# A helical minibinder against DNA-binding protein HU

The surface this binder covers on the bacterial DNA-binding protein HU is a largely hydrophobic patch, formed by two N-terminal helices, a strand with its adjoining loop, and the C-terminal helix. The binder has 92 residues in three helices.

HU sequence: MANKAQLVNDVASATGLTKKDATAAVDAVFSSVQSTLAKGEKVQLIGFGNFVVRERAARKGRNPQTGQEIQIPSSKVPAFKPGKALKDAVK

Starting binder: SAKKAIKAAEHALKKAEKLAKRLKSKEVKKLLEEPISDLEKNVKELKKSEGSDKKKAIKAVLFAIVLLVIMMMIARKQIAKEEAEEEKKKHH

Computed backbone of the complex, before any changes:
């Protein structure tokens, strides 16, 4: 199992950066992804895949307890669309 | 700093190219080749940048480095799988 600590160690090893600087770089990447998606924008990572925001339209539903019609508001969900190379790597 | 980011990128590129030569799968080789090319482009842009654009270019290089390292983690798992399969064939 891999986690953030493993990613930080791999970055430090591959680059010669200190653990502190590697941690800052990893944190900055994920912060950038989060803030970009919060704006409704895509993050395109070449060779890896795309982080996107999908919007589900508002619709009408029914309260299963009462039978009354209710409004189900629109929602946004983050999603990841892997690229071909990544999909092939996990087969 | 720009100098630090460039040095880190060059170190990561050297390691990634060594790792790519060990891969047998053409599809998995692409996993490294595209991030390598992208990082090389970002380093070139950083070296050309001046003033306020330099800060943005540094961030782009660091982002590309982290992506390349993620791809190297995946590639190392694939290499371990390929080498284990070859070892089984030698025992038969």
């Amino acid at each position: 199992m891999a986690n953030k600590a493993q990613l930080v160690n791999d970055v430090a090893s591959a680059t010669g950066l200190t653990k502190k600087d590697a941690t800052a770089a990893v944190d900055a990447v994920f912060s950038s992804v989060q803030s970009t998606l919060a704006k409704g924008e895509k993050v395109q990572l070449i060779g890896f895949g795309n982080f996107v925001v999908r919007e589900r339209a508002a619709r009408k539903g029914r309260n299963p307890q009462t039978g009354q019609e209710i409004q189900i508001p629109s929602s946004k969900v983050p999603a990841f669309k892997p690229g071909k190379a990544l999909k092939d790597a996990v087969k | 700093s720009a100098k630090k980011a460039i040095k880190a990128a060059e170190h990561a590129l050297k390691k990634a190219e060594k790792l790519a030569k060990r891969l047998k799968s053409k599809e998995v080789k692409k996993l490294l080749e595209e991030p390598i090319s992208d990082l090389e482009k970002n380093v070139k842009e950083l070296k050309k940048s001046e003033g306020s654009d330099k800060k943005k270019a540094i961030k782009a290089v660091l982002f590309a480095i982290v992506l390349l390292v993620i791809m190297m983690m995946i590639a190392r798992k694939q290499i371990a799988k390929e080498e284990a399969e070859e070892e089984k064939k030698k025992h038969h």

None of these binders has been made or assayed; structures and binding effects alike are predictions. Each variant is compared with the parent sequence, the best design so far. Substitutions are always in the binder, and target residues are marked HU.

## H11N and M73R

In helix 1, H11 touches HU A14 and T15 and hydrogen-bonds to the latter's backbone; in helix 3, M73 rests on HU D10. Together the substitutions are expected to help, and both enter the parent sequence. N11 keeps the hydrogen bond, while R73 reaches HU Q6 and forms a salt bridge with HU D10. Charge pairing is a plausible reason, though neither change is tested alone.

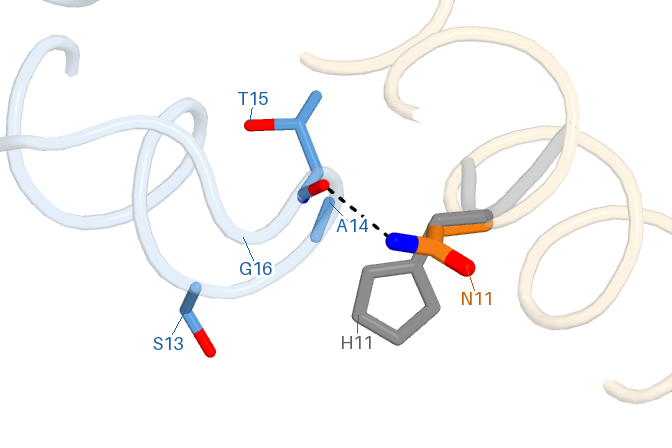
H11N beside HU A14 and T15, with the old side chain gray, the new one orange and target residues blue. The close-ups each come from a single predicted structure, whose polar contacts are dashed; the description keeps to bonds found in a majority of the models.

## E34W, I70V and I74F

E34, in helix 2, meets HU I46 and hydrogen-bonds to the HU G47 backbone. In helix 3, I70 touches HU L7 and F48, and I74 touches HU L86. This set is expected to hurt. V70 and F74 keep those partners, but W34 lies on HU L45 and I46 without the hydrogen bond, which its bulk may not repay.

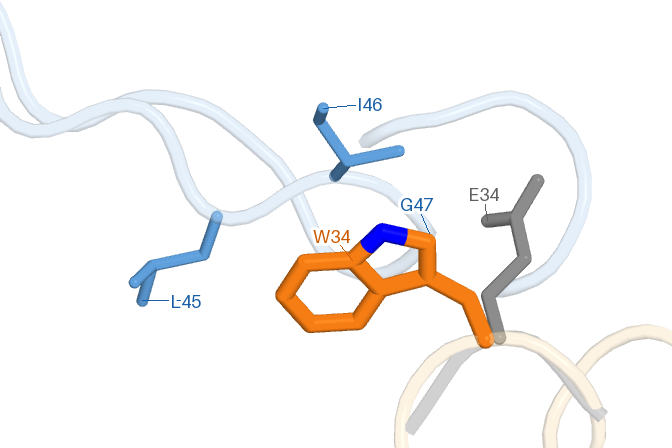
E34W with HU L45, I46 and G47.

## L67E and R73M

L67, in helix 3, sits against HU L45, I46 and F48, while R73 pairs with HU D10. Replacing them is expected to hurt. E67 gains a hydrogen bond to the HU I46 backbone but leaves HU F48, and M73 cannot form the salt bridge. Either loss could be responsible.

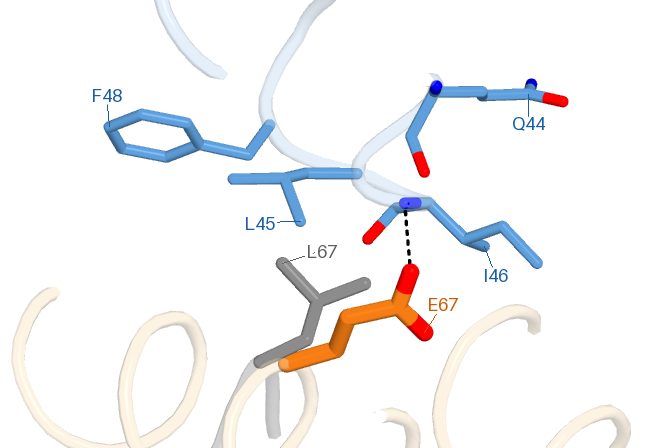
L67E with HU L45, I46 and F48.

## L62Y, R73T and I74A

Along helix 3, L62 grazes HU A25, R73 pairs with HU D10 and I74 meets HU L86. The expected effect is about neutral. Y62 settles on HU L17 and A25, T73 hydrogen-bonds to HU D10, and A74 has no lasting contact. Gains may be offsetting losses.

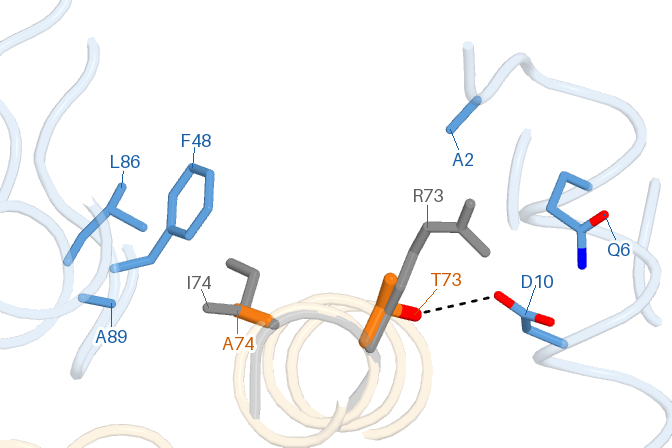
R73T and I74A with HU Q6, D10 and L86.

## K15W, F63L and L67M

K15, in helix 1, touches HU A14 and hydrogen-bonds to the HU S13 backbone. F63 covers HU V29 and L45, and L67 spans HU L45, I46 and F48. The three substitutions are expected to hurt. L63 keeps both partners, but W15 loses the hydrogen bond and M67 loses HU I46, suggesting that hydrophobicity is no substitute for fit.

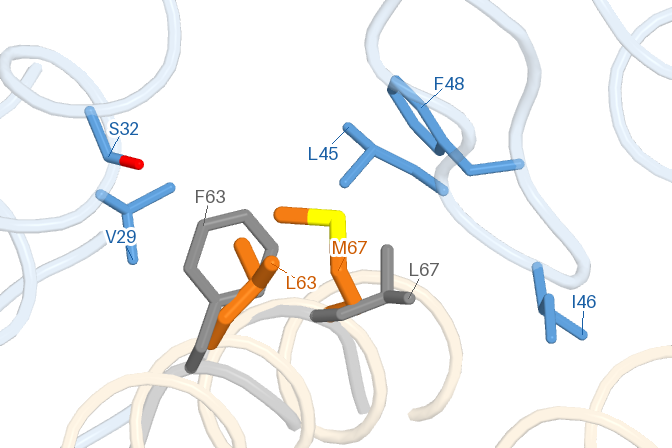
L67M and F63L with HU V29, L45, I46 and F48.

## A12V and I70L

A12 makes a backbone-to-backbone hydrogen bond with HU A14, and I70 bridges HU L7 and F48. This pair is expected to hurt. V12 keeps the bond and adds packing against HU A14, whereas L70 loses HU F48 and neighboring L67 slips off HU I46. Leucine's branching may fit less well, though valine could also contribute.

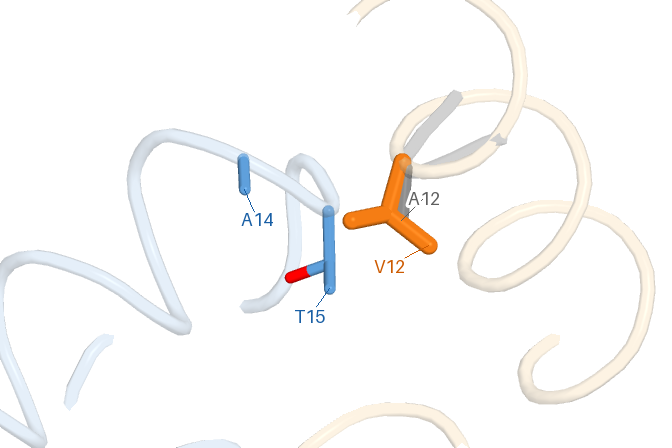
A12V beside HU A14 and T15.

## L31Q, E34Q and V69T

L31, in helix 2, contacts HU A85 and L86; E34 bonds to the HU G47 backbone; V69 lies on HU D10 and V11. The combination is expected to hurt. Q31 retains only HU A85, Q34 merely brushes the loop, and T69 keeps its neighbors. The likely costs are the lost hydrogen bond and polar groups at two packing positions.

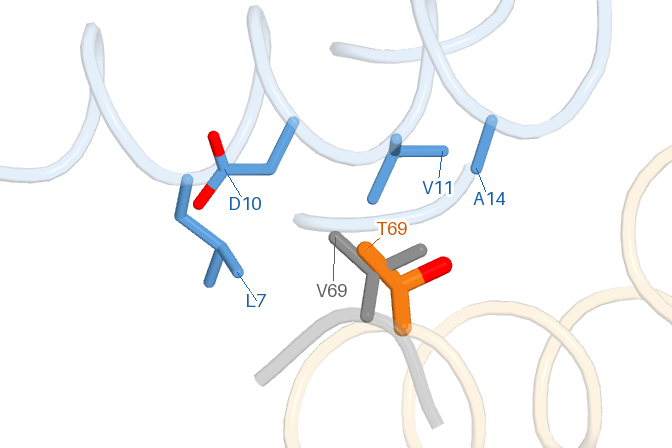
V69T with HU D10 and V11.

## L67I, I70V and R73Y

L67 and I70 together cover HU L7, L45, I46 and F48, and R73 pairs with HU D10. These changes are expected to hurt badly. I67 holds only HU L45, V70 only HU F48, and Y73 finds no steady partner. Helix 3 probably suffers from losing packing and its salt bridge at once.

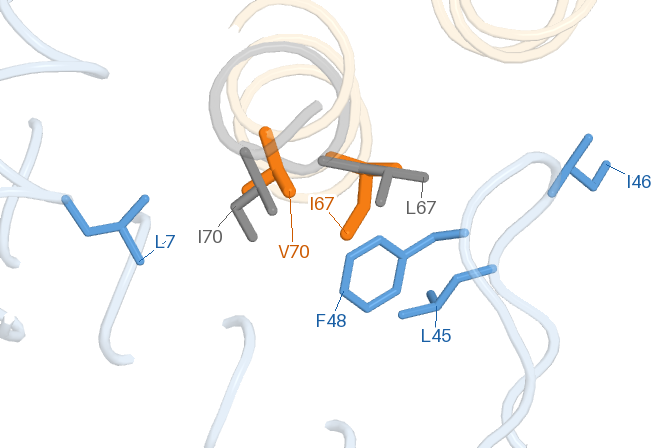
L67I and I70V with HU L7, L45, I46 and F48.

## K4P, E34Q and I65L

K4 touches HU L17 and forms a salt bridge with HU D21, E34 bonds to HU G47, and I65 skims HU T15. The substitutions are expected to hurt considerably. L65 sits more firmly on HU T15, but the salt bridge and the loop hydrogen bond disappear, as does the bond from A12 to HU A14. Proline may also disturb the start of helix 1.

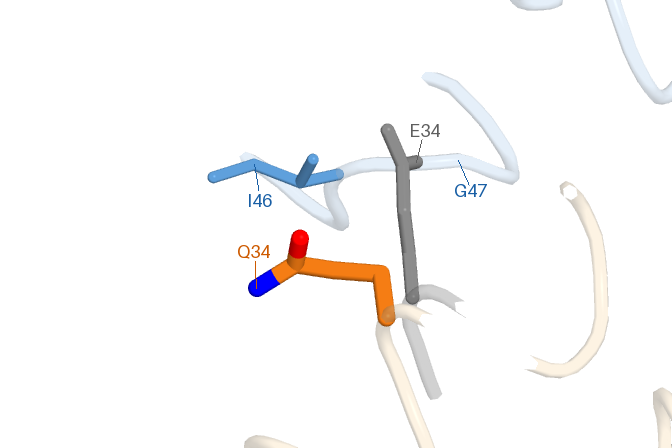
E34Q beside HU I46 and G47.

## K4A, L31E and M72I

K4 pairs with HU D21, L31 rests on HU A85 and L86, and M72 just reaches HU A14. Changing all three is expected to hurt a great deal. A4 and I72 make no steady contact, while E31 leaves HU L86 and hydrogen-bonds to the backbone of HU K84 and A85. Those bonds may not cover the cost of a lost salt bridge and a carboxylate partly removed from water.

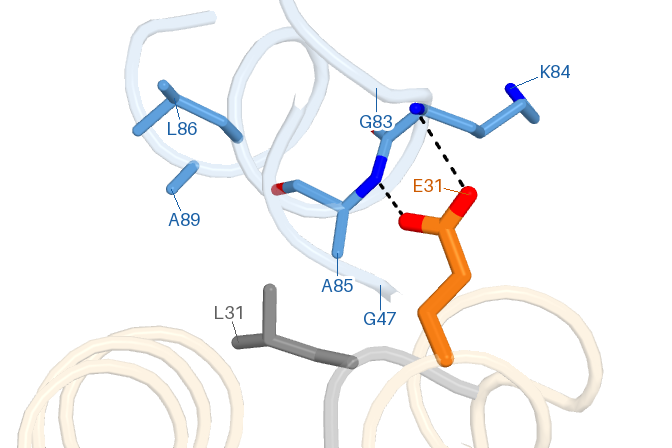
L31E with HU G47, K84, A85 and L86.

## K7Y and V69N

K7 has only a glancing contact with HU T15, whereas V69 sits against HU D10 and V11. This pair is expected to hurt severely. The binder can no longer be placed reliably, so there are no new contacts to read. Both polar replacements of V69 occur in poorer variants, hinting that the position prefers a nonpolar side chain.

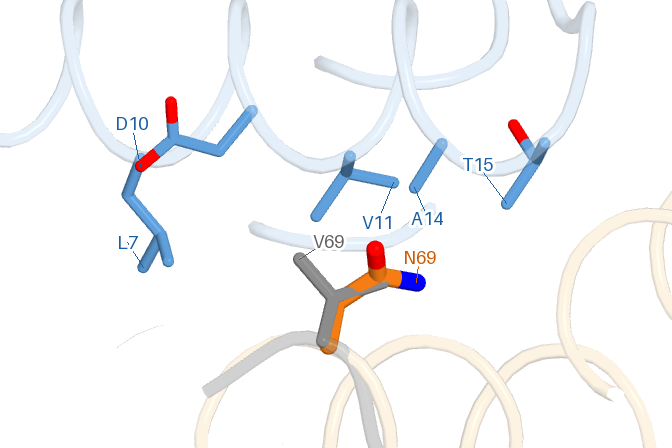
V69N with HU L7, D10, V11 and A14.

## E27T, E45K and I70M

In helix 2, E27 lies against HU D88 and E45 has no regular target partner; I70 touches HU L7 and F48. The set is expected to neither help nor hurt. T27 meets HU A85 and D88, K45 stays free, and M70 keeps both partners, which may explain its tolerance. R76 gains a salt bridge to HU D10, while L67 loses HU I46.

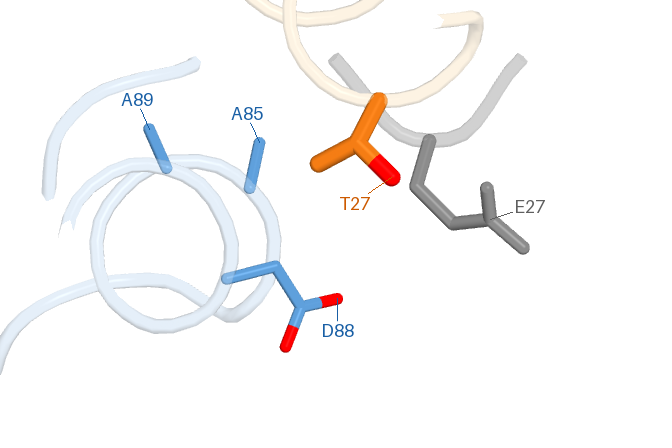
E27T with HU A85, D88 and A89.

## K26P, P35N and L67E

In helix 2, K26 makes no steady target contact and P35 grazes HU I46 and G47; L67 covers HU L45, I46 and F48. These substitutions are expected to help greatly, and all three join the parent sequence. N35 and E67 both hydrogen-bond to the HU I46 backbone, while P26 stays off the target. E27 gains a salt bridge to HU K84, F63 reaches HU S32, and L31 shifts onto HU G47.

Removing a proline from the middle of helix 2 and placing one near its start, where proline is better tolerated, may let the helix settle against the loop. L67E is expected to hurt when paired with R73M, so its companions seem to matter, and no single substitution can take the credit.

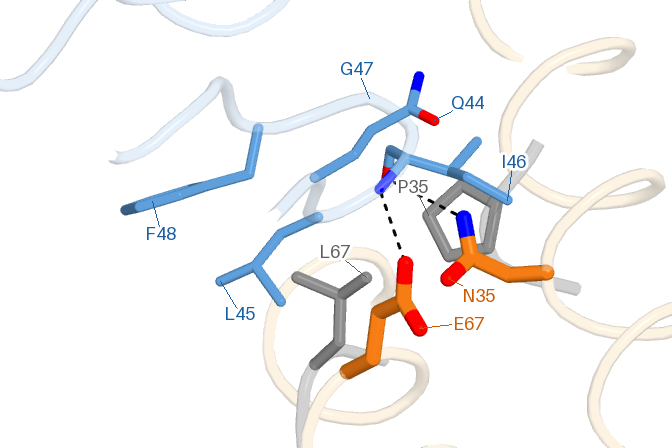
L67E and P35N with HU L45, I46 and G47.

## V66W and K77N

In helix 3, V66 nestles among HU A25, V26 and V29, and K77 hydrogen-bonds to the HU A89 backbone. The pair is expected to hurt badly. No dependable binding mode emerges. Tryptophan is plausibly too large for the valine's site, and asparagine may be too short to replace lysine.

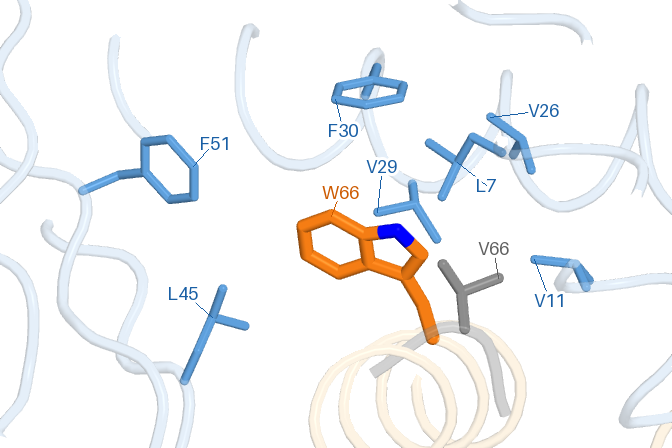
V66W with HU L7, V11, V26 and V29.

## E27A and N35D

E27 pairs with HU K84, though close to the like-charged HU D88, and N35 bonds to the HU I46 backbone. Substituting both is expected to hurt greatly, and the binder's placement becomes uncertain. Alanine cannot form the salt bridge, and aspartate lacks asparagine's side-chain hydrogen-bond donor and might repel E67; any of these could matter.

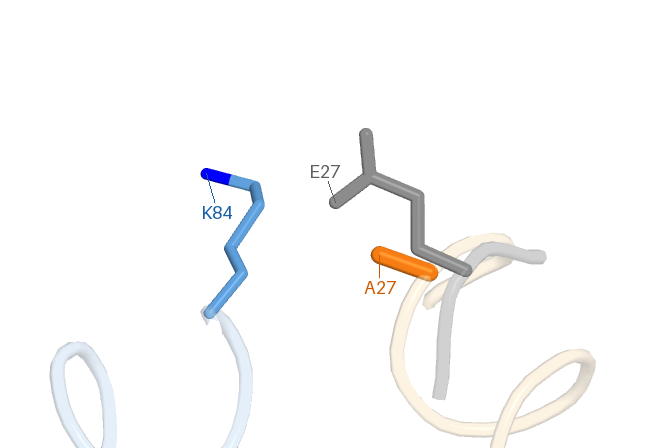
E27A beside HU K84.

## L31E, K54Q and I74V

L31 now touches HU G47, K54 has no stable target contact, and I74 meets HU F48, A85 and L86. This combination is expected to hurt severely. The modelled complex is too uncertain to explain why, although a new charge against the HU loop is a reasonable suspect.

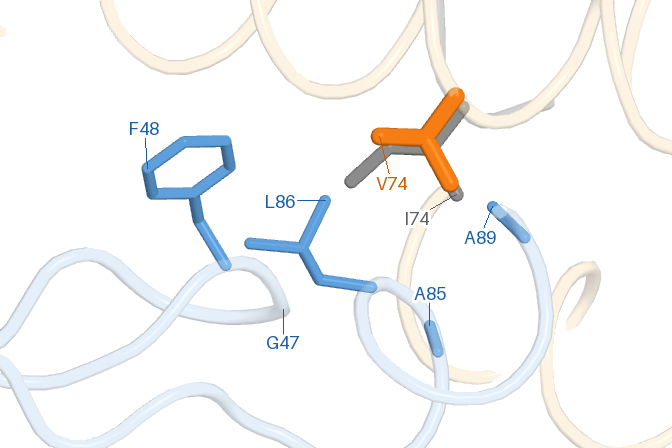
I74V with HU F48, A85, L86 and A89.

## L13R, L31E and I74V

The same changes to L31, on HU G47, and I74, on HU F48, A85 and L86, now accompany one at L13, which lies off the interface in helix 1. Again they are expected to hurt severely, leaving no reliable pose. Suspicion falls on the shared substitutions, though R13 could also upset the binder's fold.

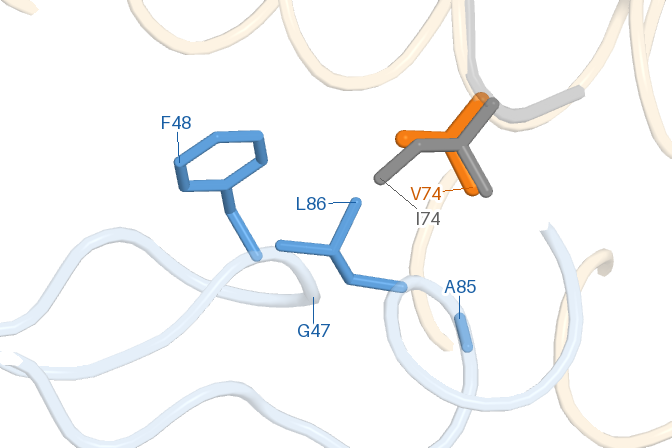
I74V with HU G47, F48, A85 and L86.

## E67Q, I74V and K77L

E67 bonds to the backbone of HU I46 and K77 to that of HU A89, while I74 contacts HU F48, A85 and L86. Little change is expected. Q67 keeps the hydrogen bond, suggesting the charge is dispensable. V74 retains only HU A85 and L77 touches HU A89 without bonding, perhaps offset by new contacts such as F63 with HU V43. Since I74V is tolerated here, L31E is the likelier cause in the previous two variants.

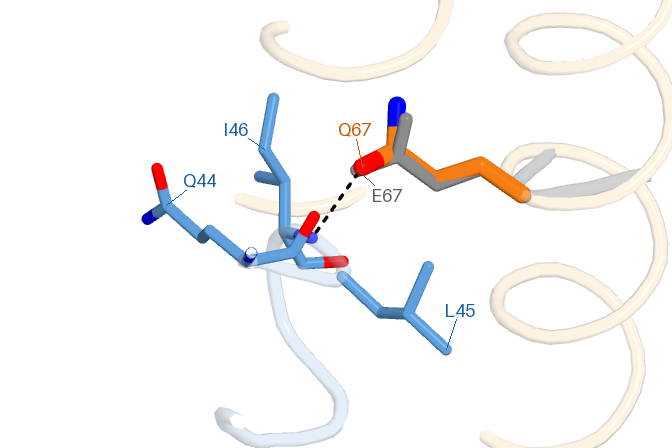
E67Q with HU Q44, L45 and I46.

## F63L and E67L

F63 spreads over HU V29, S32 and L45, and E67 touches HU L45 while bonding to HU I46. The two leucines are expected to hurt considerably. L63 reaches only HU V29, L67 keeps HU L45 without the hydrogen bond, and V66 loses HU V26. Reduced packing and the missing bond probably contribute, in unknown shares.

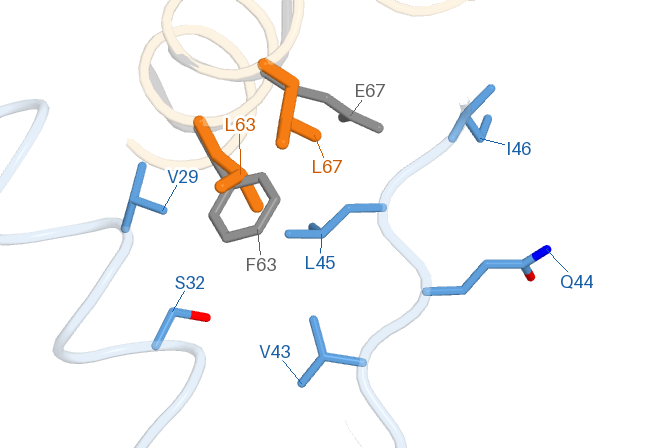
F63L and E67L with HU V29, S32, L45 and I46.

## The design with H11N, K26P, P35N, L67E and M73R

The best design carries these five substitutions. It has a confidently modelled interface and is predicted to bind far better than the start.

Final binder: SAKKAIKAAENALKKAEKLAKRLKSPEVKKLLEENISDLEKNVKELKKSEGSDKKKAIKAVLFAIVELVIMMRIARKQIAKEEAEEEKKKHH

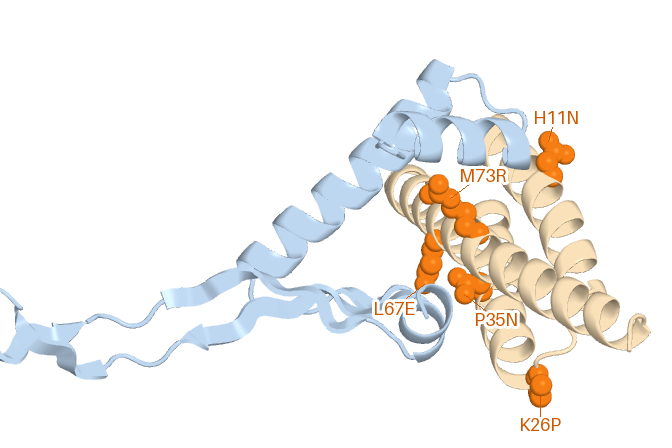
The final complex, with HU pale blue, the binder pale orange and side chains that differ from the start as orange spheres.

## What HU asks of a binder

The predictions favor a closely fitted nonpolar face on helix 3: aromatic F63 over HU V29 and L45, compact V66 and V69 against the N-terminal helices, and a side chain at 70 that reaches both HU L7 and F48. Binder position 74 appears more forgiving.

Around that face they favor specific polar contacts. N35 and a glutamate or glutamine at 67 bond to the HU I46 backbone, with helix 2 carrying its proline near the start. N11 and K15 bond to the backbone of the first HU helix, and K4, E27 and R73 complement HU D21, K84 and D10, respectively.

Because every variant combines substitutions, the cautions are inferences. The predictions argue against a carboxylate at binder position 31 or 35, great bulk at 66, polar residues at 69, leucine at 63, and giving up a salt bridge or backbone hydrogen bond without a compensating contact.